# Antibody swaps against a DUF1059 domain-containing protein

The target is a DUF1059 domain-containing protein: MARQYIDCREFPSDSKCSIAISADSQEELLEAAVQHAVAVHGAKDTPEFREEVRRSMHAGTPPLKVA

The starting antibody Fv, with each chain numbered sequentially: VH: EVQLVESGGGLVQPGGSLRLSCATSGYTFTSYLIHWMRQAPGKGLEWVAGIHPVFLLTSHNQRFMDRFTISVDKSTSTAYMQMNSLRAEDTAVYYCARSEASSGYPRRLDFDVWGQGTLVTVSS VL: DIQMTQSPSSLSASVGDRVTITCRASQDIDKALNWYQQKPGKAPKLLIYYTDNLESGVPSRFSGSGSGTDYTLTISSLQPEDFATYYCQQYEDVPLTFGQGTKVEIK

Computed backbone of the complex, before any changes:
């Protein structure tokens, strides 16, 4: 399996969330990212939300700097 | 055809409120951030706020954070900006624009499509 | 806040001239810089993203360069449709900020 990540730093929000989550399994990454979004950002866990989270995944590991 | 269309501008008295709408079409709404910019007559551009359509994260220019709030309605592919406690200095054309929600490395935050703008005039 | 200062504020040029507009950031923005064109009564149009990448449909006479705090937009041979106001915009940090604009006028 190829390693993937999601990175809150891609959107410099008011909360200044700097969490990046990486995993070798897309399923592990999805669960971690959804739980983070629900707990920290008030997201609602729906099948449609999960599809959009999958679209936000990038191959590899998060860079040290985003710019 | 990708389109962003602003509405809700008009004449309002100081201290009043307006809600601006940014109706989008021709693309997957959740794949792009929506931002609001403004331009006072004869002046330059100023970024007001942006919103992430998937995570519902917001980012505000602190100058406006206590008076202007942004939101999205995924079911209508529309973004909103609620403007409260309006002042004469808020008189401007307000634009919405999009940027990629997930650009990878290096990060991009460029406004590739803009609406036509809606005029807000704050005057007694 | 990161302040963006454009030079010059305005210029007059003839068709065919090489035009150079500079943008200086108050701190290092690590190439996180875009350029826009705006004509009177119209919304801005993206020209260049991430310092030197040409947006699709933008003529090749436009180019960008720079690093650190100093960035440049160049129009190699000015055309009649290029008379407009040009803005740089940084996205290294919030608030996102624009330069004050450079108006390019016909001589």
């Amino acid at each position: 399996m190829a390693r993937q990540y999601i990175d809150c730093r891609e959107f410099p929000s008011d909360s200044k969330c700097s969490i990046a989550i990486s995993a070798d399994s897309q399923e592990e990454l999805l669960e971690a990212a959804v739980q983070h979004a629900v707990a920290v950002h008030g997201a609602k866990d729906t099948p449609e939300f999960r599809e959009e989270v999958r679209r936000s995944m990038h191959a590899g590991t998060p860079p040290l700097k985003v710019a | 055809e990708v389109q962003l269309v602003e509405s809700g501008g008009g004449l309002v008295q100081p201290g009043g409120s307006l809600r601006l709408s940014c109706a989008t079409s021709g693309y997957t709404f959740t794949s792009y951030l929506i931002h609001w910019m403004r331009q006072a007559p004869g002046k330059g551009l100023e970024w007001v706020a942006g919103i992430h359509p998937v995570f519902l994260l917001t980012s505000h220019n602190q100058r406006f954070m206590d008076r202007f709030t942004i939101s999205v309605d995924k079911s209508t592919s529309t973004a909103y900006m609620q403007m409260n406690s309006l002042r004469a200095e808020d008189t401007a054309v307000y634009y919405c624009a999009r940027s990629e929600a997930s650009s990878g490395y290096p990060r991009r935050l460029d406004f590739d499509v803009w609406g036509q703008g809606t005029l807000v005039t704050v005057s007694s | 806040d990161i302040q963006m200062t454009q030079s010059p504020s305005s210029l007059s040029a003839s068709v065919g001239d090489r035009v150079t507009i500079t943008c200086r950031a108050s701190q290092d923005i690590d190439k996180a810089l875009n350029w826009y064109q705006q004509k009177p009564g119209k919304a801005p149009k993206l020209l260049i993203y991430y310092t030197d990448n040409l947006e699709s449909g933008v003529p090749s006479r436009f180019s960008g360069s720079g690093s650190g705090t100093d960035y440049t937009l160049t129009i190699s041979s000015l055309q009649p449709e290029d008379f407009a106001t040009y803005y740089c915009q940084q996205y290294e940090d919030v608030p996102l900020t624009f330069g004050q604009g450079t108006k390019v006028e016909i001589k």

All structures and binding effects here are a model's predictions, and none has been measured.

## Heavy G50N + F55Y

Is this mutant predicted to bind better than its parent, the starting design? No, far worse. In CDR-H2, heavy G50 grazes target F11, and heavy F55 rests on the target's helical F49 and V53. The mutant has no reliable pose, so crowding by asparagine or burial of the tyrosine hydroxyl is only a guess.

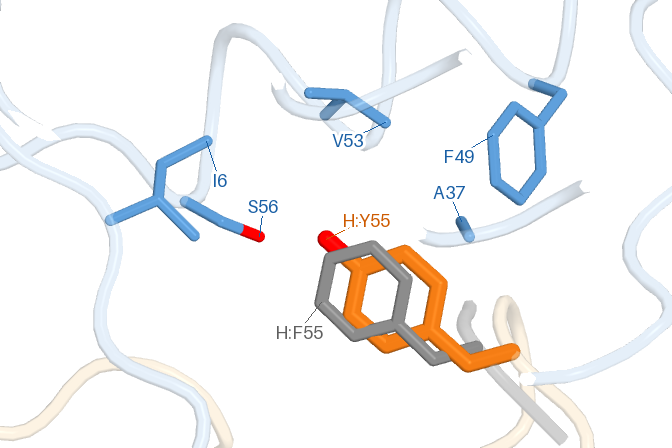
Heavy F55Y laid onto the parent's pose near target F49 and V53, with the old side chain gray, the new one orange and target residues blue. Only one of the repeated predictions is pictured each time, with dashes for its possible hydrogen bonds; the discussion ignores those that don't recur across predictions.

## Heavy L33I + light A32F

Could these swaps weaken the interaction? Unlikely; they should strengthen it. Heavy I33 keeps the leucine's contact with target F11. Light A32 hardly reaches target A67, whereas phenylalanine covers both V66 and A67, plausibly adding nonpolar burial. Heavy Y105 gains contact with target E10, although heavy R107 loses a backbone hydrogen bond to target V66. This mutant becomes the parent.

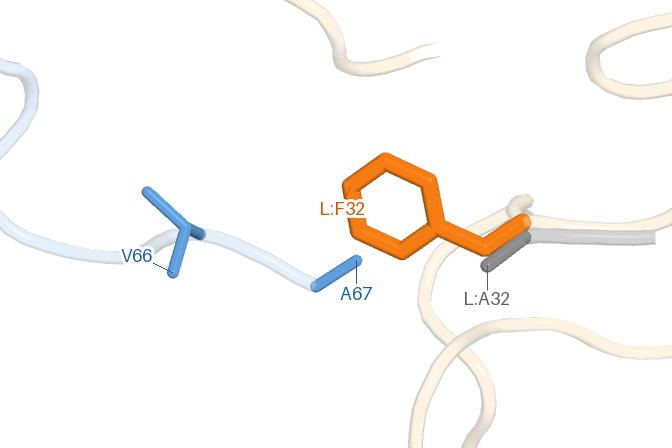
Light A32F beside target V66 and A67.

## Heavy H52D + A101H

Is the interaction likely to be reinforced here? Yes, likely so. Heavy D52 still lies against target F11, and heavy H101 brushes target S56 where alanine had no steady contact. The benefit may be indirect: in CDR-H3, heavy Y105 now meets target A67, and heavy R107 forms a backbone hydrogen bond with it. Both swaps pass into the parent.

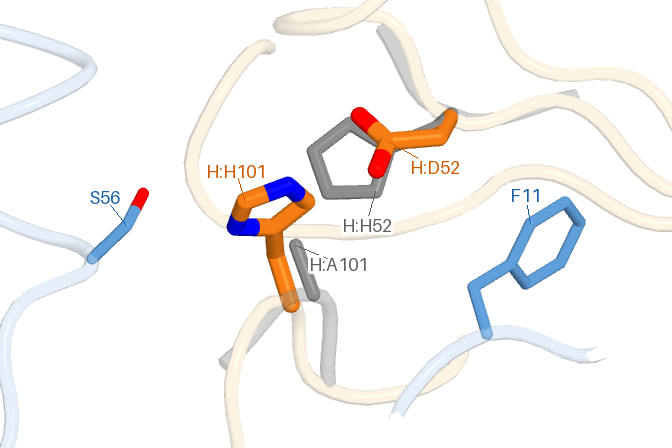
Heavy H52D + A101H with target F11 and S56.

## Heavy L57R + P106N

Does this mutant gain or lose affinity? It is predicted to lose it. Heavy L57 sits against target F11, S13 and H41; arginine hydrogen-bonds to the target's C8 backbone but gives up S13. Heavy N106 loses proline's faint touch on target A67. A partly buried charge or a looser loop could be responsible.

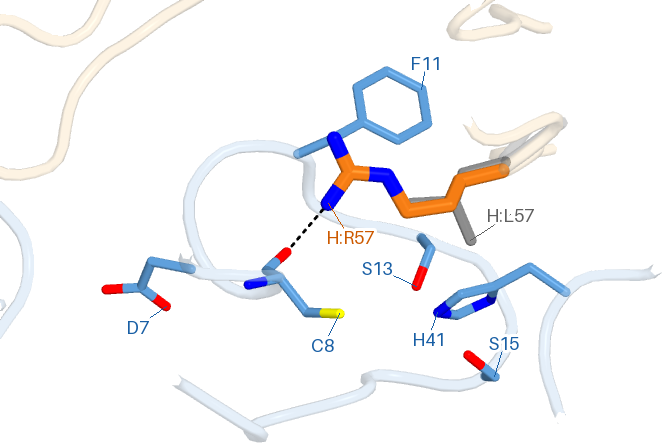
Heavy L57R near target C8, F11, S13 and H41.

## Heavy F55I + L57N

Is predicted binding up, down or flat? Sharply down, with no dependable pose. The parent's heavy F55 contacts target A37, F49, V53 and S56, while heavy L57 covers target F11. Shrinking one and making the other polar probably strips away hydrophobic packing.

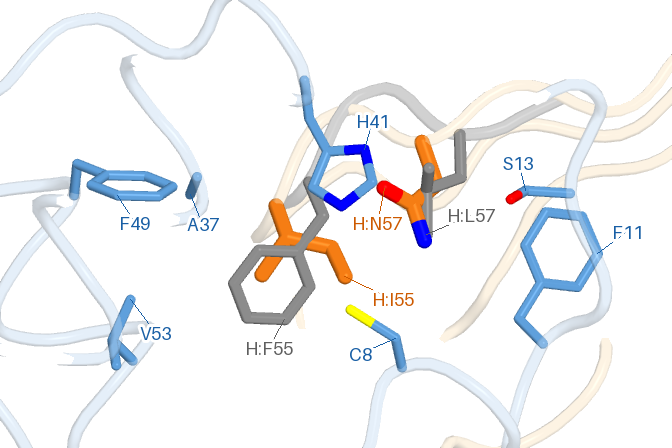
Heavy F55I + L57N near target F11, A37, H41, F49 and V53.

## Heavy D52P + S103E

Is this mutant predicted to be the better binder? No, it is much worse and cannot be placed with confidence. In the parent, heavy D52 touches target F11, and the heavy S103 backbone hydrogen-bonds to target E10. Proline may distort CDR-H2, and glutamate may repel target E10.

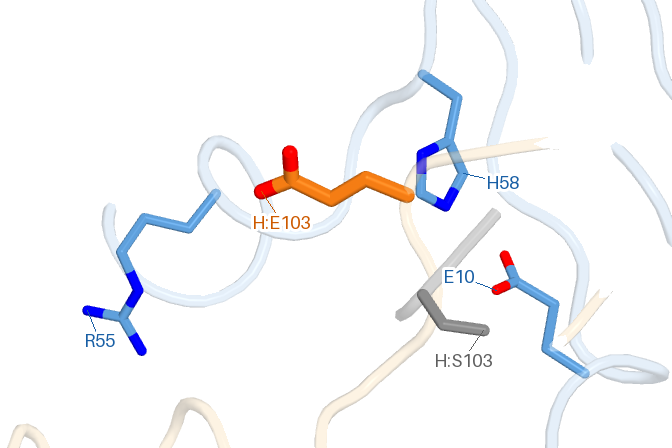
Heavy S103E laid onto the parent's pose near target E10, R55 and H58.

## Heavy D52K + S103G

Could this pair weaken binding? Yes, it likely weakens it greatly. Heavy K52 retains target F11, but heavy G103 only skims target M57 and H58. Backbone hydrogen bonds from heavy 103 and 104 to target E10 disappear. Glycine adds no charge, so serine may matter for holding the loop's shape, though the lysine could also contribute.

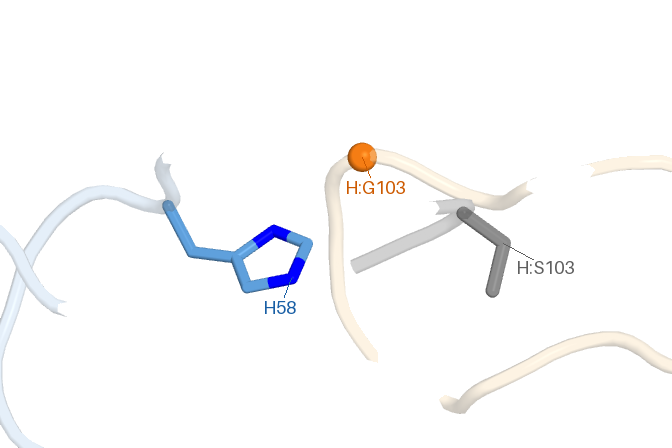
Heavy S103G near target H58, with the parent laid onto the mutant's pose.

## Heavy V54L + S103D

Are these swaps likely to reinforce the interaction? No, they likely undermine it severely. Heavy L54 adds target V53 to the valine's contacts with F49 and E52. Yet heavy D103 merely grazes target H58, and the same backbone bonds to target E10 vanish. Extra packing apparently cannot make up for a disturbed CDR-H3.

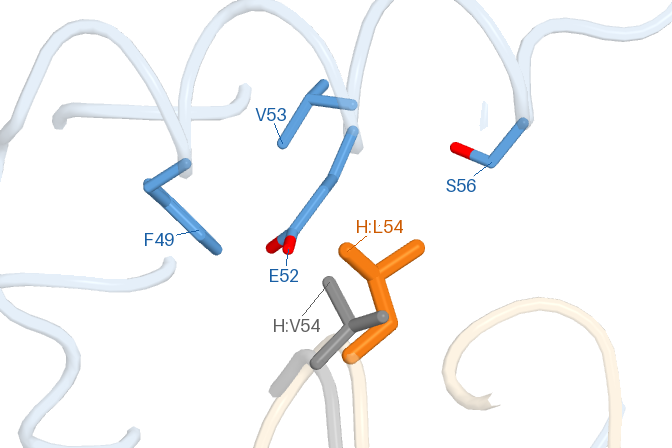
Heavy V54L beside target F49, E52, V53 and S56.

## Heavy S31E + P106Y

Is affinity gained or lost? A large loss is predicted. Heavy E31 drops serine's faint contact with target R55, and heavy Y106, like proline, scarcely meets target A67. Heavy T30 also loses its hydrogen bond to target R55, and heavy V54 leaves target F49. The swapped residues' own contacts explain little, so the loops may have shifted.

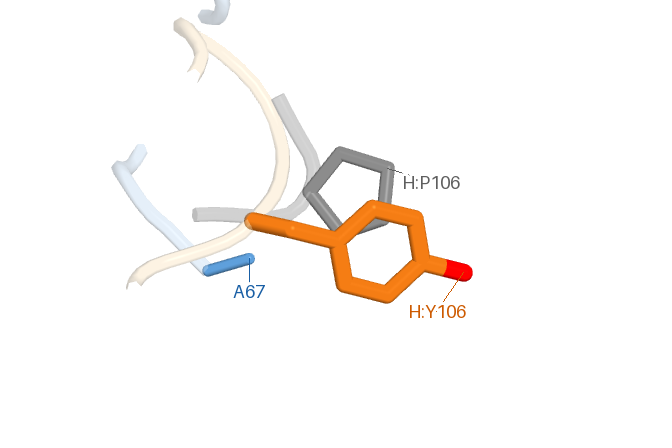
Heavy P106Y beside target A67.

## Heavy S102G + Y105R

Up, down or flat for modelled binding? Down. Heavy Y105 spreads across target Y5, D7, E10, P63, V66 and A67 and hydrogen-bonds to D7. Arginine keeps only target P63, adding a bond to the T61 backbone. Heavy G102 loses serine's packing on target S56 and backbone bond to H58. A broad ring seems to suit this surface better than a flexible cation.

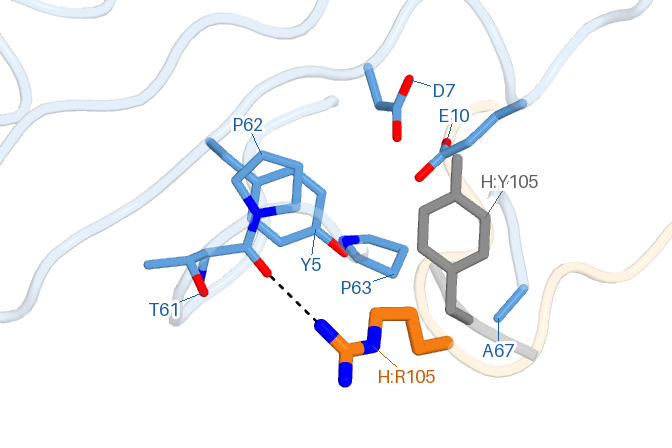
Heavy Y105R near target Y5, D7, E10, T61, P63 and A67.

## Heavy V54A + S59N

Is this mutant predicted to outdo the parent? No, it falls far behind, without a trustworthy pose. Alanine may underfill the space heavy V54 occupies against target F49 and E52. Heavy S59 touches target F11 and hydrogen-bonds to the P12 backbone, a geometry the longer asparagine may not reproduce.

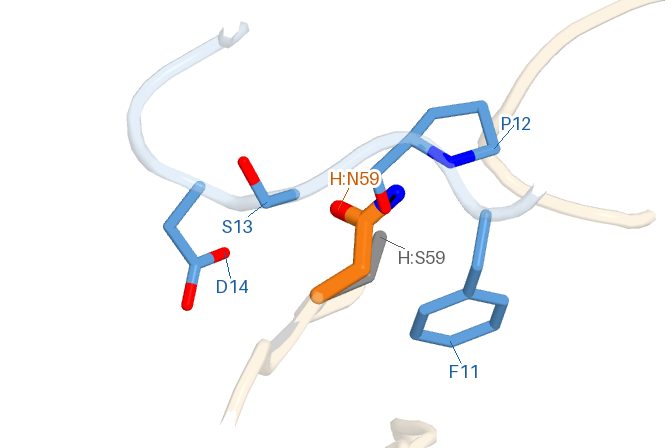
Heavy S59N beside target F11, P12, S13 and D14.

## Heavy T30Y + S59A

Might these swaps weaken the interaction? Yes, they likely do. Heavy Y30 preserves threonine's contact with target E52 and hydrogen bond to R55. Heavy A59 touches target F11 and S13 but has no hydroxyl to bond to the P12 backbone. That may be the cost, despite a new salt bridge between light D93 and target K16.

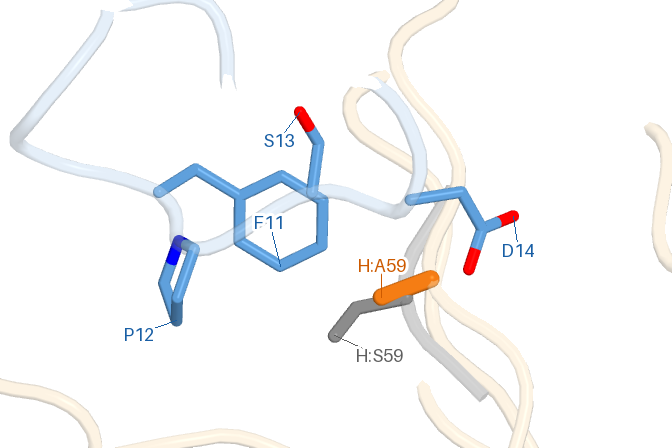
Heavy S59A beside target F11, P12, S13 and D14.

## Heavy V54Y + S59Y

Is reinforcement likely with two tyrosines? No, the interaction is likely badly undermined, and no convincing pose emerges. Heavy V54 fits against target F49 and E52, and heavy S59 against target F11 and P12. Large rings may overcrowd either site.

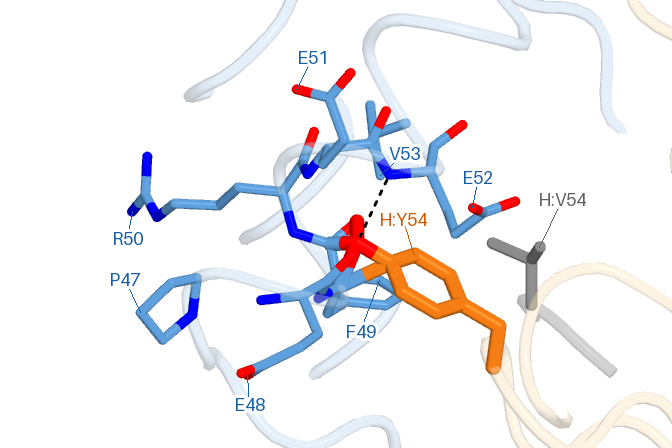
Heavy V54Y near target F49, E52 and V53.

## Heavy L57M + L109I

Does this mutant gain or lose affinity? It is predicted to gain. Heavy M57 meets target F11, S13 and H41, and heavy I109 meets target P12, just as the leucines do. Unchanged contacts leave the gain unexplained, though a subtly better hydrophobic fit is plausible. This mutant is the new parent.

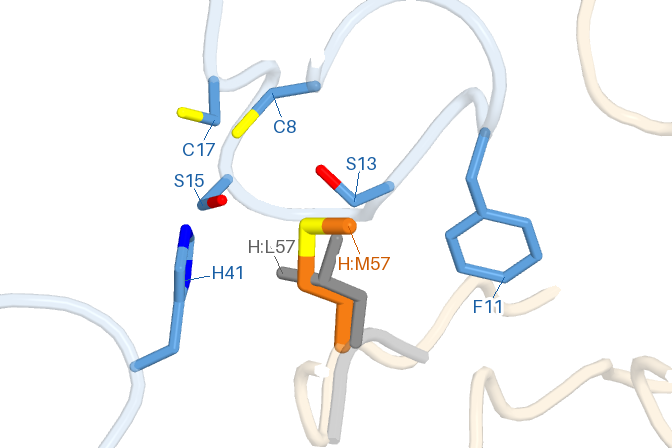
Heavy L57M near target F11, S13 and H41.

## Light T51A + L96P

Does expected binding go up, go down or stay flat? It goes down. Neither position contacts the target steadily, before or after, although heavy M65 loses touch with target D14. The cause is unclear; proline might alter CDR-L3 or the pairing of the chains.

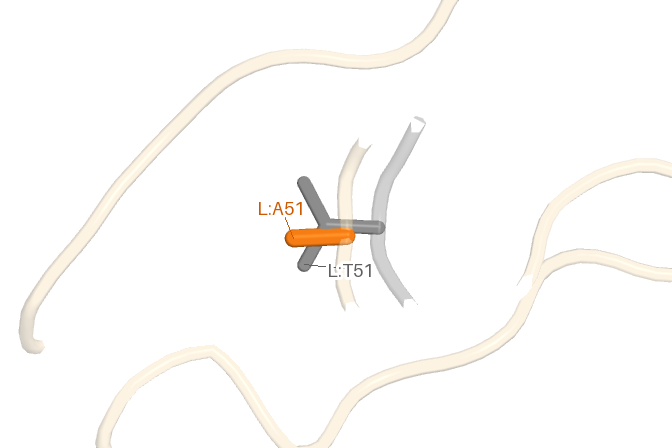
Light T51A, with no target residue close enough to be drawn.

## Heavy F55W + light V94P

Is this the better predicted binder? No, it is far worse. Heavy W55 keeps target A37, F49 and V53 and trades S56 for I6. Light P94 abandons valine's contact with target P12 and only brushes K16. The heavy K74 salt bridge to target E52 and the heavy S103 and G104 bonds to target E10 also go, suggesting that the larger ring or the proline unseats the antibody.

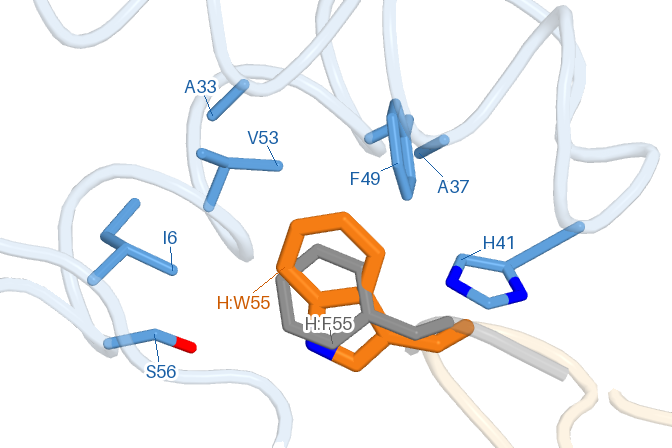
Heavy F55W near target I6, A37, F49, V53 and S56.

## Heavy H101S + light F32A

Could this combination weaken binding? Yes, likely by a wide margin. Light A32 barely reaches target A67, which phenylalanine covers, and heavy 101 shifts from grazing target S56 to grazing E10. Heavy Y105 loses its packing on target Y5 and E10 and its bond to D7. One or both of the parent's rings may therefore help position CDR-H3.

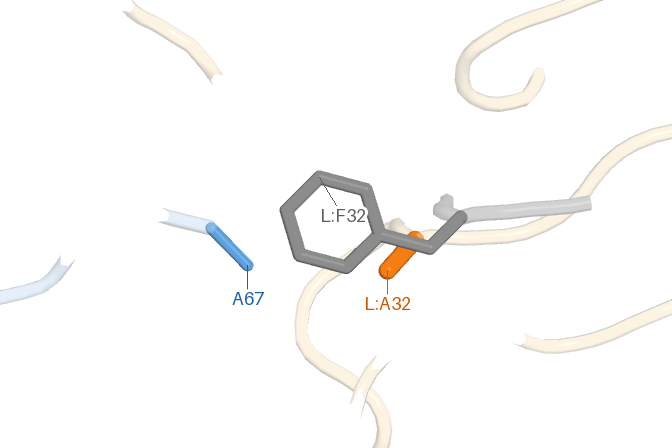
Light F32A beside target A67.

## Heavy T30S + S102E

Is the interaction likely to be reinforced? No, it is likely undermined. Heavy S30 keeps threonine's contacts with target E52 and R55. Heavy E102 retains target S56 and adds a hydrogen bond to H58, but brings its negative charge close to target E10. Repulsion may outweigh the new bond.

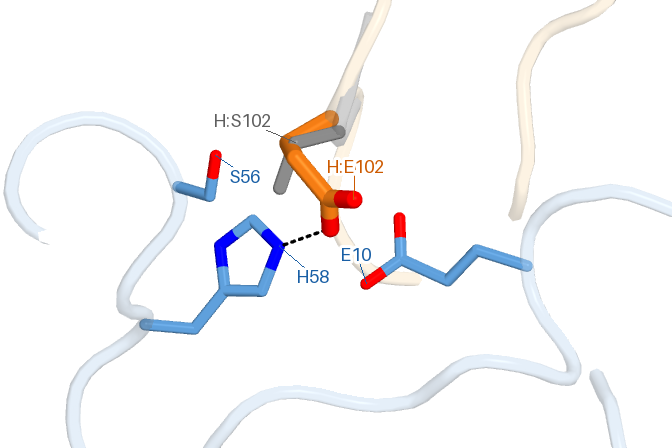
Heavy S102E near target E10, S56 and H58.

## What the predictions favor

The best design carries heavy L33I + H52D + L57M + A101H + L109I and light A32F. It has a confidently modelled interface and is predicted to bind far better than the start.

Its sequence is: VH: EVQLVESGGGLVQPGGSLRLSCATSGYTFTSYIIHWMRQAPGKGLEWVAGIDPVFLMTSHNQRFMDRFTISVDKSTSTAYMQMNSLRAEDTAVYYCARSEHSSGYPRRIDFDVWGQGTLVTVSS VL: DIQMTQSPSSLSASVGDRVTITCRASQDIDKFLNWYQQKPGKAPKLLIYYTDNLESGVPSRFSGSGSGTDYTLTISSLQPEDFATYYCQQYEDVPLTFGQGTKVEIK

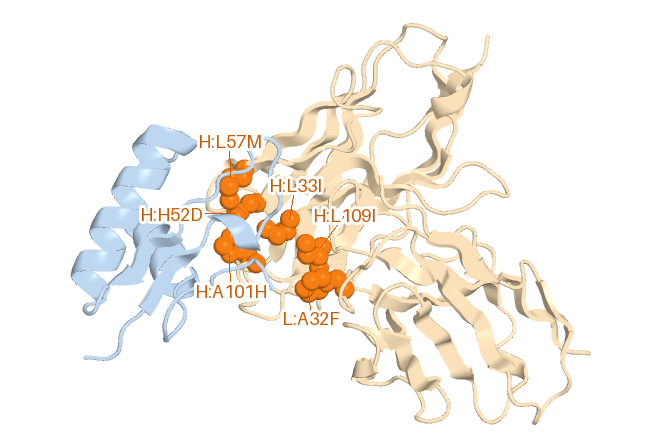
The final complex, with the target pale blue, the binder pale orange and side chains that differ from the start as orange spheres.

Because the swaps come in pairs, preferences at single positions remain inferences. The predictions favor close, mostly nonpolar packing around target F11 and P12, supplied by heavy I33, M57 and I109 and light V94, with heavy D52 alongside. Small heavy S59 bonds to the target's P12 backbone, while heavy T58 and H60 bond to target D14.

On the target helix bearing F49, E52 and V53, they favor compact heavy V54 and aromatic heavy F55; every mutant replacing either fares much worse. Heavy T30 and K74 provide polar links to target R55 and E52.

Around target E10, they favor small, neutral heavy S102, S103 and G104, with the latter two bonding through their backbones. The rings of heavy Y105 and light F32 cover the target's C-terminal end, helped by heavy R107, and heavy H101 may support the loop.

They disfavor acidic side chains near target E10, charged or strongly polar ones at heavy 57, replacement of heavy S59 or S103, and adding or removing loop prolines. A new contact seems to be worth little if it costs the existing hydrogen bonds and packing.